# Shaping an antibody against an acyl carrier protein

A lone phenylalanine sits among the many acidic side chains of this site, a patch of helices and loops on an acyl carrier protein from Oscillospiraceae. The binder is an antibody Fv, with a heavy and a light chain. All structures and outcomes here are computed rather than measured, so every effect on binding is a prediction.

Target sequence: MSVEEIFQTMSELVAEQFAMEPAEVTMDTSFEEDLGADSVDLVDLVMAMEEEFEVGEIQEEDLKTLKTVGDAVNYIASKVKS

Starting antibody: VH: EVQLVQSGAEVKKPGASVKVSCKASGYRSRSYIIYWVRQAPGQGLEWIGEIRSRYGETNFNEKFKSRATLTVDTSTSTAYLELSSLRSEDTAVYYCARGSGFSYWGQGTLVTVSS VL: DIQMTQSPSSLSASVGDRVTITCKASQNISRTLAWFQQKPGKAPKGLIRSASILLSGVPSRFSGSGSGTDFTLTISSLQPEDFATYYCQQSYDDPLTFGQGTKVEIK

Predicted complex (target, then binder):
């Protein structure tokens, strides 16, 4: 999958979780500051990512680095072979 | 469209059980939390519990923990609330909800418990 | 348990009025507060999450503010479709709890 395909899918997951439009999501969208995500929200989103992209369990140390939608997209891109 | 569709109204006698279904459709993610809330006639809202779809992990309001069972059938995207040992005070509309901040709600299921 | 207390319990207002509803938590809940609208015979409808974030499809005349224990829902210019009961809800700690509701009626 290309970065753009991953972003489009990620935007749909985020929009669904947070009840917003996919078009409102950008690579710079911050989970905490823009989406108001708490720890439960982040766990839910991560579990949705794991299932959607089939990347296996995301480790806690990697999870800490995911502050924006762009961070999540780039992380998935690094795990998925095209 | 994103929807939660619940099963129809039920009339039960004290001591019986009821099972309410909540079918999700139009959602992309298959890993989510379903919340259950009820509202007695003329009253406010009361949280019953929640279930995470992926591994069936549950969390209950202690008030209901001994009588409530939450399950999910992931193949049909349907969550279930079963409430046993019904009493007249269990008469309420039962709702399922989903998403951050309870952003999506089912239409509600009226359960009437009459002696 | 965290008690959520709404003020007022009911109010009467005219179309075009600015309406303010408050919600007070019995302890600090950070920004972990949602607002819902419910019309008679209908399910609640989400308006705001995380104290101030407007949900998709909710008119911009609705806004939320606050953090900690004191929260406000504001309707800047009341419309005929806004006559309903409004609830706040905390998700900071179990059990999740709701305010008792504020009924907004036509004057």
């Amino acid at each position: 999958m290309s970065v753009e395909e991953i972003f489009q899918t990620m935007s749909e997951l985020v929009a669904e979780q947070f009840a917003m439009e996919p078009a409102e999501v950008t690579m710079d969208t911050s989970f905490e500051e823009d989406l108001g995500a708490d720890s439960v929200d982040l766990v839910d989103l991560v579990m949705a990512m794991e299932e959607e992209f089939e990347v296996g369990e995301i480790q806690e140390e990697d999870l800490k680095t995911l502050k924006t939608v762009g961070d999540a997209v780039n992380y998935i891109a690094s795990k998925v072979k095209s | 469209e994103v929807q939660l569709v619940q099963s129809g109204a039920e009339v039960k006698k004290p001591g019986a059980s009821v099972k309410v279904s909540c079918k999700a459709s139009g959602y992309r993610s298959r890993s989510y939390i379903i919340y259950w809330v009820r509202q007695a006639p003329g009253q406010g809202l009361e949280w019953i519990g929640e279930i995470r779809s992926r591994y069936g992990e549950t969390n209950f309001n202690e008030k209901f923990k001994s009588r409530a069972t939450l399950t999910v059938d992931t193949s049909t995207s349907t969550a279930y609330l079963e409430l046993s040992s019904l009493r007249s005070e269990d008469t309420a509309v039962y709702y399922c909800a989903r998403g951050s901040g309870f952003s999506y709600w089912g239409q509600g299921t009226l359960v009437t418990v009459s002696s | 348990d965290i008690q959520m207390t709404q003020s007022p319990s009911s109010l009467s207002a005219s179309v075009g009025d600015r309406v303010t509803i408050t919600c007070k938590a019995s302890q600090n809940i950070s920004r972990t507060l949602a607002w819902f609208q419910q019309k008679p015979g209908k399910a609640p409808k989400g308006l705001i999450r995380s104290a101030s974030i407007l949900l998709s499809g909710v008119p911009s005349r609705f806004s939320g503010s606050g953090s900690g224990t004191d929260f406000t829902l504001t309707i800047s210019s009341l419309q005929p479709e806004d006559f309903a009961t409004y609830y706040c809800q905390q998700s900071y700690d179990d059990p999740l709890t709701f305010g008792q509701g504020t009924k907004v009626e036509i004057k």

Numbering runs sequentially along each chain. Antibody residues are marked heavy or light, and all others belong to the target. Each candidate is compared with the parent, the best design so far.

## 1. Light T32E

Q: What does light T32E do in CDR-L1?

A: The predicted binding hardly changes, and the parent stays. Light Thr32 only grazes Asp38, whereas the glutamate packs against it and brings two negative charges together. The added contact may offset the repulsion.

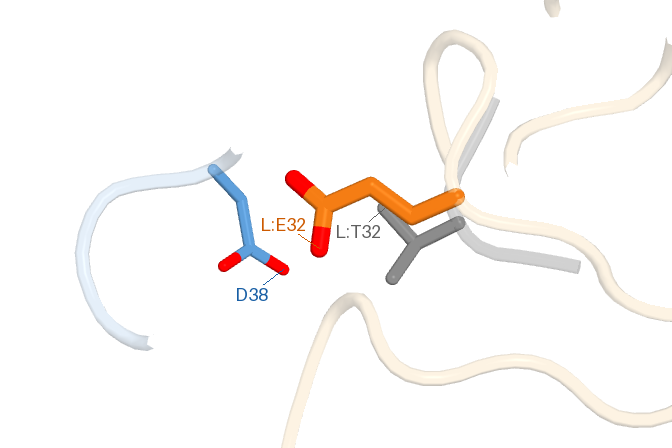
Light T32E beside Asp38, with the old side chain in gray, the new one in orange and target residues in blue. In every panel, a dashed line is a polar contact in that particular model; some don't hold up in repeat predictions, and the text doesn't count them.

## 2. Heavy Y27R and light S50L

Q: How does heavy Y27R in CDR-H1 fare together with light S50L in CDR-L2?

A: This candidate is far less likely to bind, by the model, and is dropped. In the parent, heavy Tyr27 packs against Glu16 and light Ser50 hydrogen-bonds to the Gly36 backbone. Arginine removes the ring, and leucine has no hydroxyl. The model finds no reliable placement for the antibody, and either edit could be responsible.

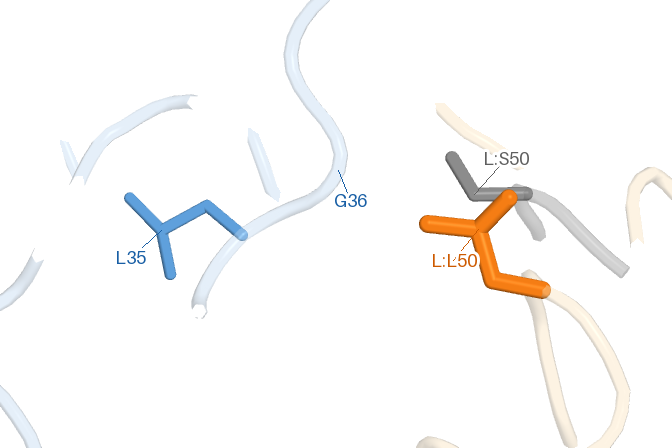
Light S50L with target Leu35 and Gly36.

## 3. Light S30K

Q: What comes of light S30K, which adds a positive charge to CDR-L1?

A: The modelled interaction stays about the same, so the edit is left behind. Neither serine nor lysine keeps a lasting contact with the target. Complementary charge probably offers little from this far away.

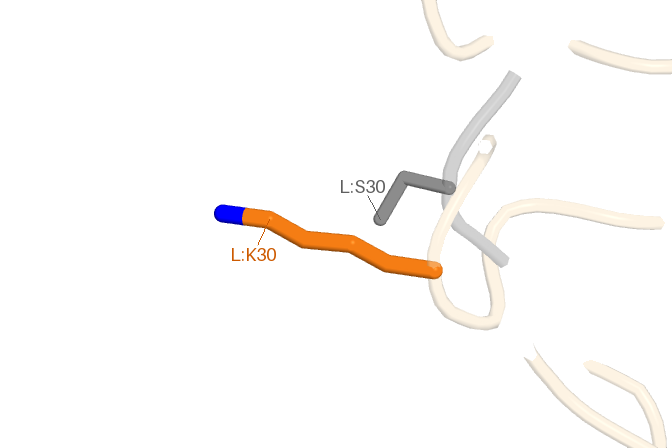
Light S30K, with no target residue near enough to draw.

## 4. Heavy Y27F

Q: What happens when heavy Y27F removes a hydroxyl from CDR-H1?

A: The modelled interaction gets stronger, and this candidate becomes the parent. Both rings pack against Glu16, so the hydroxyl appears dispensable. Elsewhere, heavy Arg54 loses its hydrogen bond to the Met47 backbone, and heavy Tyr55 stops packing on that residue. These contacts do not explain the gain.

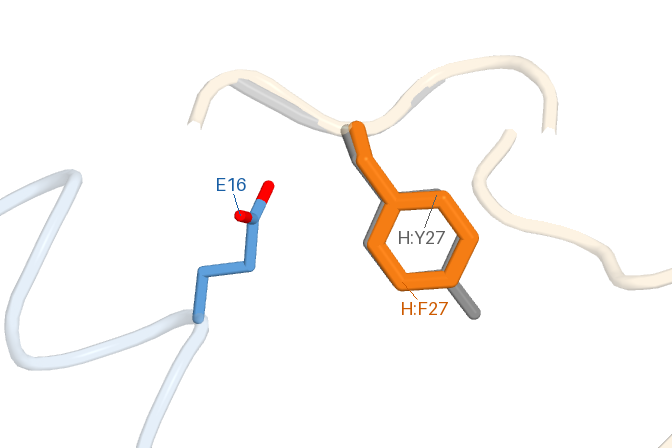
Heavy Y27F next to target Glu16.

## 5. Light R31Y

Q: How does an aromatic ring fare in CDR-L1, through light R31Y?

A: The candidate is level with the parent by the score and is not kept. Light Arg31 has no stable target contact, while tyrosine rests on Gly36 and hydrogen-bonds to the Ala37 backbone. New contacts alone do not guarantee a better prediction.

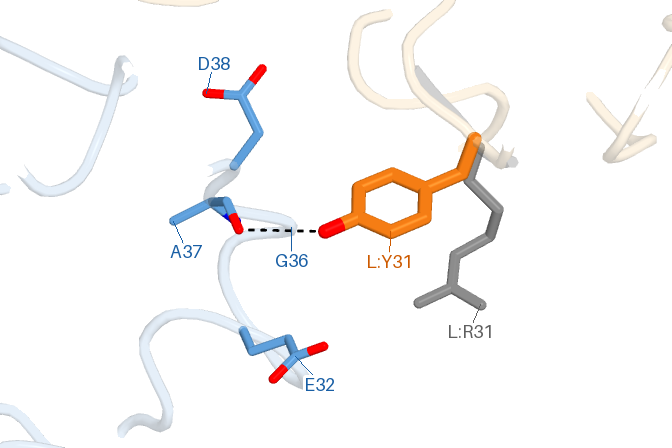
Light R31Y with target Glu32, Gly36, Ala37 and Asp38.

## 6. Heavy S103A and light R31Y

Q: What if heavy S103A in CDR-H3 accompanies light R31Y?

A: The pair is expected to help, and both edits enter the parent. Light Tyr31 again meets Gly36 and the Ala37 backbone. Heavy Ser103 brushes Gln17 and Ala19, while alanine brushes only Ala19. Since R31Y alone is neutral, the gain seems to need S103A, either by itself or in combination. Its faint contacts do not reveal why.

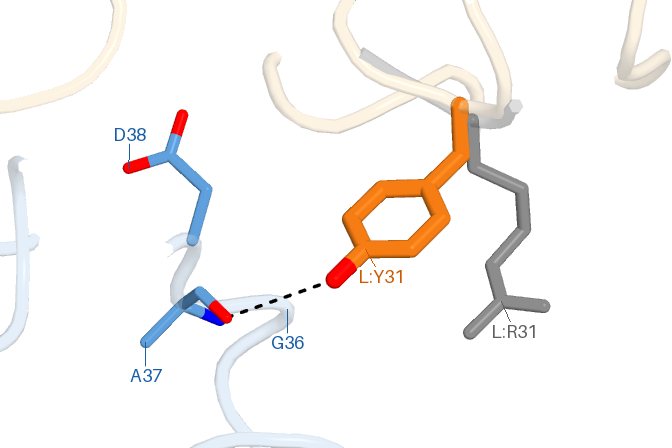
Light R31Y near target Gly36, Ala37 and Asp38.

## 7. Heavy R98H and G99K

Q: What follows from the neighboring edits heavy R98H and G99K in CDR-H3?

A: The modelled interaction gets much weaker, and neither edit is kept. Heavy Arg98 forms a salt bridge with Glu16, which the shorter, mostly neutral histidine scarcely reaches. Heavy Gly99 skims Gln17, whereas lysine packs against Val40. Heavy Ser100 also loses its contacts with Gln17, Phe18 and Asp41. The loop appears to be dislodged, though the two effects cannot be separated.

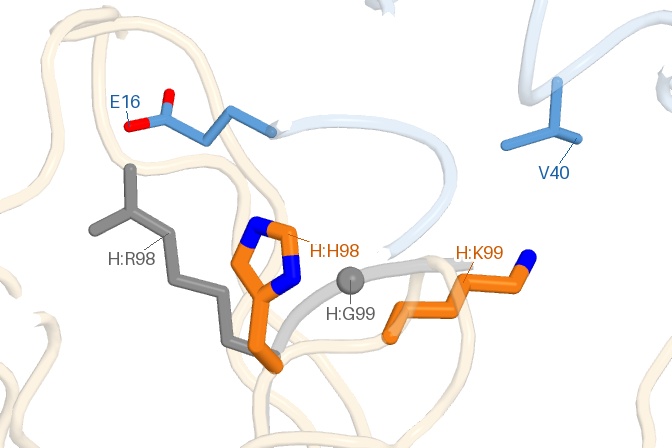
Heavy G99K and R98H with Glu16 and Val40, the old binder laid onto the new pose.

## 8. Heavy S100R

Q: What does heavy S100R bring to CDR-H3?

A: It is expected to hurt badly, so the parent stands. Heavy Ser100 makes a backbone hydrogen bond with Gln17, packs on Phe18 and hydrogen-bonds to Asp41. Arginine keeps the backbone bond and forms a salt bridge with Asp41, but gives up Phe18.

Heavy Ser31 gains contact with Ala48, while heavy Ile33 loses Asp44 and light Ser50 loses Gly36. The long side chain probably disturbs the surrounding fit more than its charge can repay.

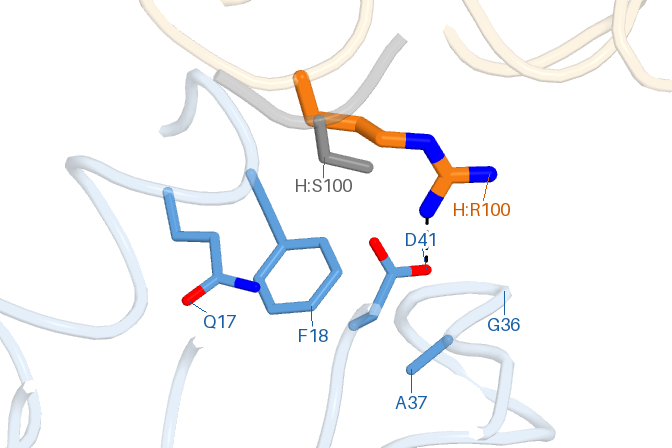
Heavy S100R among target Gln17, Phe18, Gly36, Ala37 and Asp41.

## 9. Heavy R28D

Q: How does heavy R28D, a charge reversal in CDR-H1, turn out?

A: It is far inferior by the score and is discarded. Heavy Arg28 forms salt bridges with Glu12 and Glu52 and packs against Leu13. Aspartate loses these, keeps the backbone hydrogen bond to Glu16, and puts negative charge near Glu12 and Glu16. Repulsion is a plausible cause, and the restored Met47 contacts of heavy Arg54 and Tyr55 do not compensate.

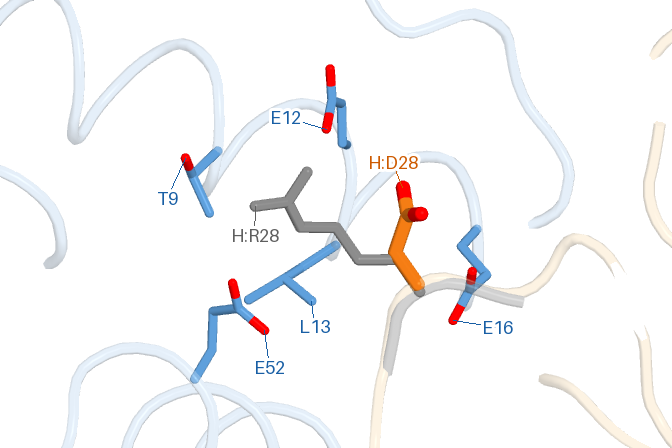
Heavy R28D with target Thr9, Glu12, Leu13, Glu16 and Glu52.

## 10. Heavy F27I and light R49K

Q: What results from heavy F27I in CDR-H1 plus light R49K in the framework?

A: The candidate is less likely to bind, by the model, and the parent remains. Isoleucine still packs on Glu16, now joined by heavy Val2. Light Arg49 lies against Phe18 and hydrogen-bonds to the backbones of Phe18 and Leu35. Lysine keeps the Leu35 bond but trades Phe18 for Gly36 packing and an Asp41 salt bridge.

Light Ser50, Ile53 and Ser56 each lose a contact too. Lysine may be a poor substitute for arginine's flat, many-donor tip, but the heavy edit could also contribute.

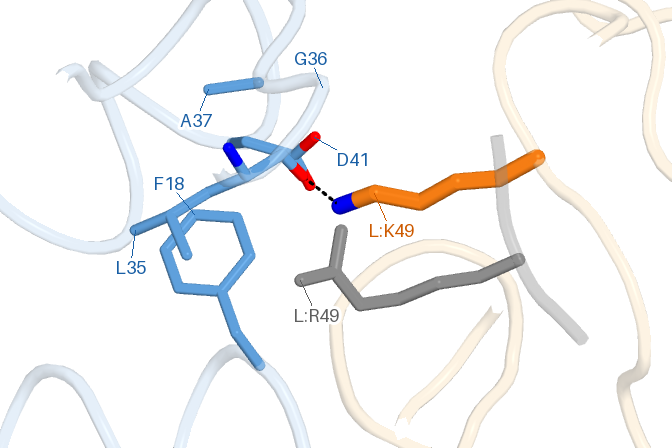
Light R49K with target Phe18, Leu35, Gly36, Ala37 and Asp41.

## 11. Heavy Y104F

Q: What happens when heavy Y104F removes a hydroxyl from CDR-H3?

A: The modelled interaction weakens, so tyrosine stays. Heavy Tyr104 hydrogen-bonds to the Glu16 backbone and packs against Glu16 and Ala19. Phenylalanine retains only Ala19. Unlike the hydroxyl at heavy position 27, this one has a bonding partner, which likely explains the opposite result.

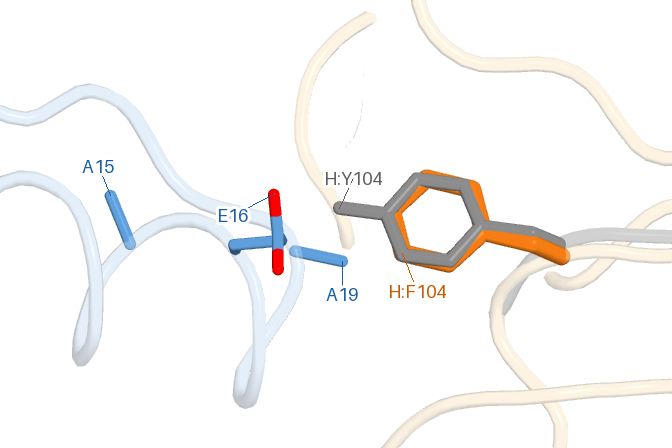
Heavy Y104F beside target Ala15, Glu16 and Ala19.

## 12. Heavy R98D

Q: What is the effect of heavy R98D at the base of CDR-H3?

A: By the model, the antibody becomes much less likely to bind, and the edit is dropped. Aspartate cannot replace the salt bridge from heavy Arg98 to Glu16 and would presumably repel that glutamate. No dependable pose emerges, so its own contacts are unknown.

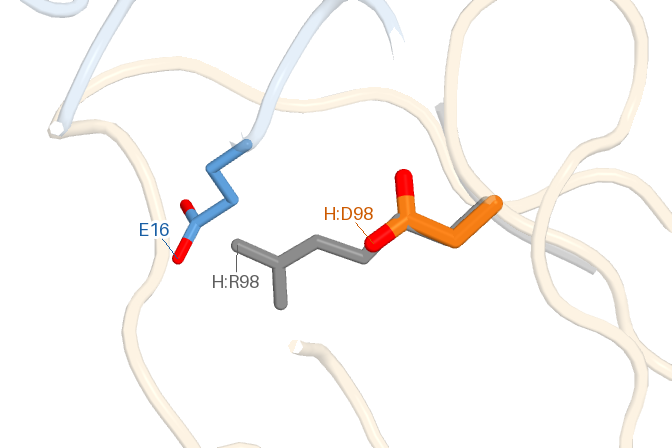
Heavy R98D near Glu16, the variant laid onto the earlier design's pose.

## 13. Heavy R28L

Q: How does a hydrophobic side chain fare in CDR-H1, through heavy R28L?

A: It is expected neither to help nor to hurt, and the parent is retained. Leucine gives up the salt bridges to Glu12 and Glu52, but packs on Glu12 and Leu13 and keeps the backbone bond to Glu16. Positive charge thus seems optional here. Aspartate probably suffers from repulsion and lost packing.

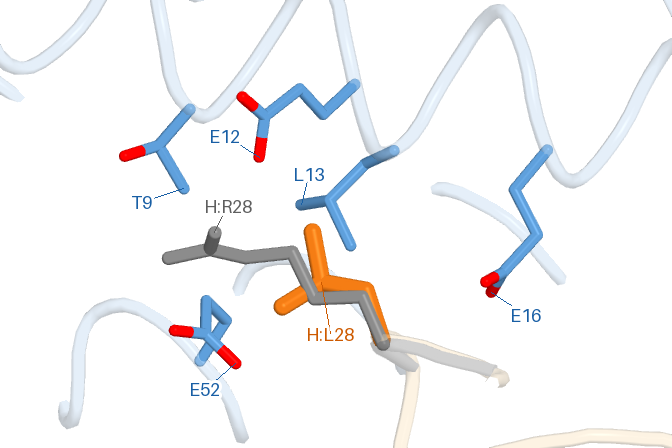
Heavy R28L with target Thr9, Glu12, Leu13, Glu16 and Glu52.

## 14. Light R49Q

Q: What does the neutral amide of light R49Q do in the framework?

A: The result is far inferior by the score and is not carried forward. The antibody adopts a different pose, with glutamine against Phe7, Thr26 and the Met27 backbone. The contacts of light Arg49 with Phe18 and Leu35 are gone, suggesting that they help hold the original orientation.

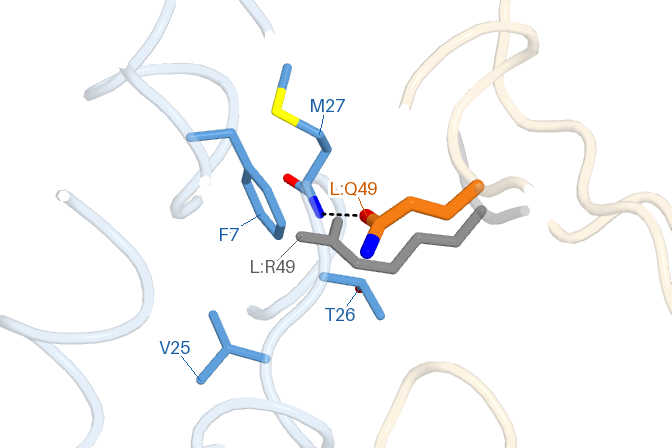
Light R49Q with Phe7, Val25, Thr26 and Met27, the old binder laid onto the new pose.

## 15. Heavy R52L and S100Q

Q: How do heavy R52L in CDR-H2 and heavy S100Q in CDR-H3 fare together?

A: The pair is expected to hurt greatly, leaving the parent in place. Leucine loses the Asp44 salt bridge of heavy Arg52 but still packs on Met47, as heavy Tyr55 now does too. Glutamine preserves the contacts of heavy Ser100 and adds packing on Gln17 and Asp41. Crowding or the missing salt bridge could be at fault, and this candidate cannot distinguish them.

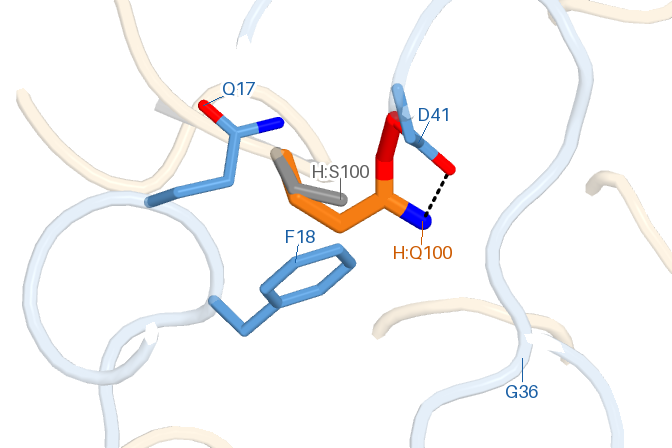
Heavy S100Q among target Gln17, Phe18, Gly36 and Asp41.

## 16. Heavy R52L

Q: What does heavy R52L do by itself?

A: It makes binding more likely, by the model, and this candidate becomes the parent. The Asp44 salt bridge again disappears while Met47 packing remains. Heavy Arg54 gains packing on Glu51, and heavy Tyr55 on Met47 and Glu50. Leucine may suit the nonpolar methionine and let the loop settle. The previous loss therefore points to S100Q, consistent with limited room at that position.

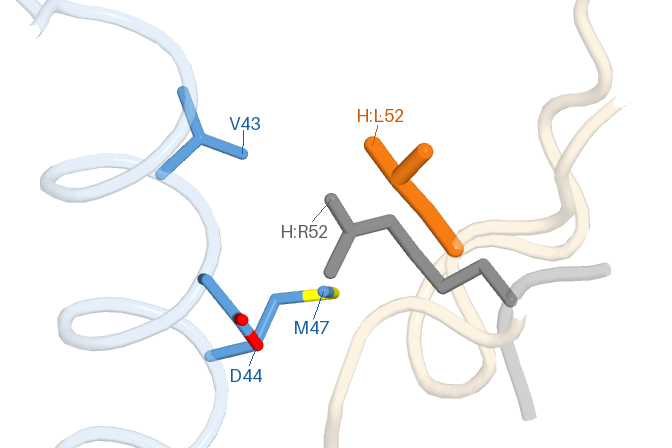
Heavy R52L with target Val43, Asp44 and Met47.

## The resulting design

The best design carries heavy Y27F, R52L and S103A with light R31Y. It is far superior to the start by the score, and its interface is predicted with confidence.

Final antibody: VH: EVQLVQSGAEVKKPGASVKVSCKASGFRSRSYIIYWVRQAPGQGLEWIGEILSRYGETNFNEKFKSRATLTVDTSTSTAYLELSSLRSEDTAVYYCARGSGFAYWGQGTLVTVSS VL: DIQMTQSPSSLSASVGDRVTITCKASQNISYTLAWFQQKPGKAPKGLIRSASILLSGVPSRFSGSGSGTDFTLTISSLQPEDFATYYCQQSYDDPLTFGQGTKVEIK

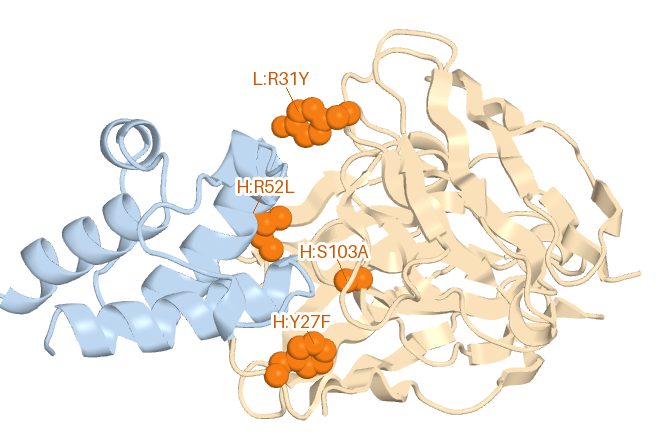
The whole final complex, with the target in pale blue, the binder in pale orange and side chains that differ from the start as orange spheres.

## What this target wants

Around Glu16, the predictions favor arginine at heavy 98 for a salt bridge, tyrosine at heavy 104 for a hydrogen bond to the backbone, and phenylalanine at heavy 27 for packing. Heavy 28 accepts arginine or leucine.

Around Phe18, they favor a small serine at heavy 100 and arginine at light 49. In the final model, light Ser50, Ile53 and Ser56 also hold the target's loops. Light Tyr31 joins them, with a gain seen only alongside heavy Ala103.

At Met47, the predictions prefer leucine at heavy 52, while heavy Arg30 and Arg54 supply salt bridges to the nearby glutamates.

They argue against aspartate at heavy 28 or 98, long side chains at heavy 100, and giving up light Arg49 or the hydroxyl of heavy Tyr104. Acidic as this target is, added positive charge never improves a candidate here, and the model favors a close fit over extra salt bridges.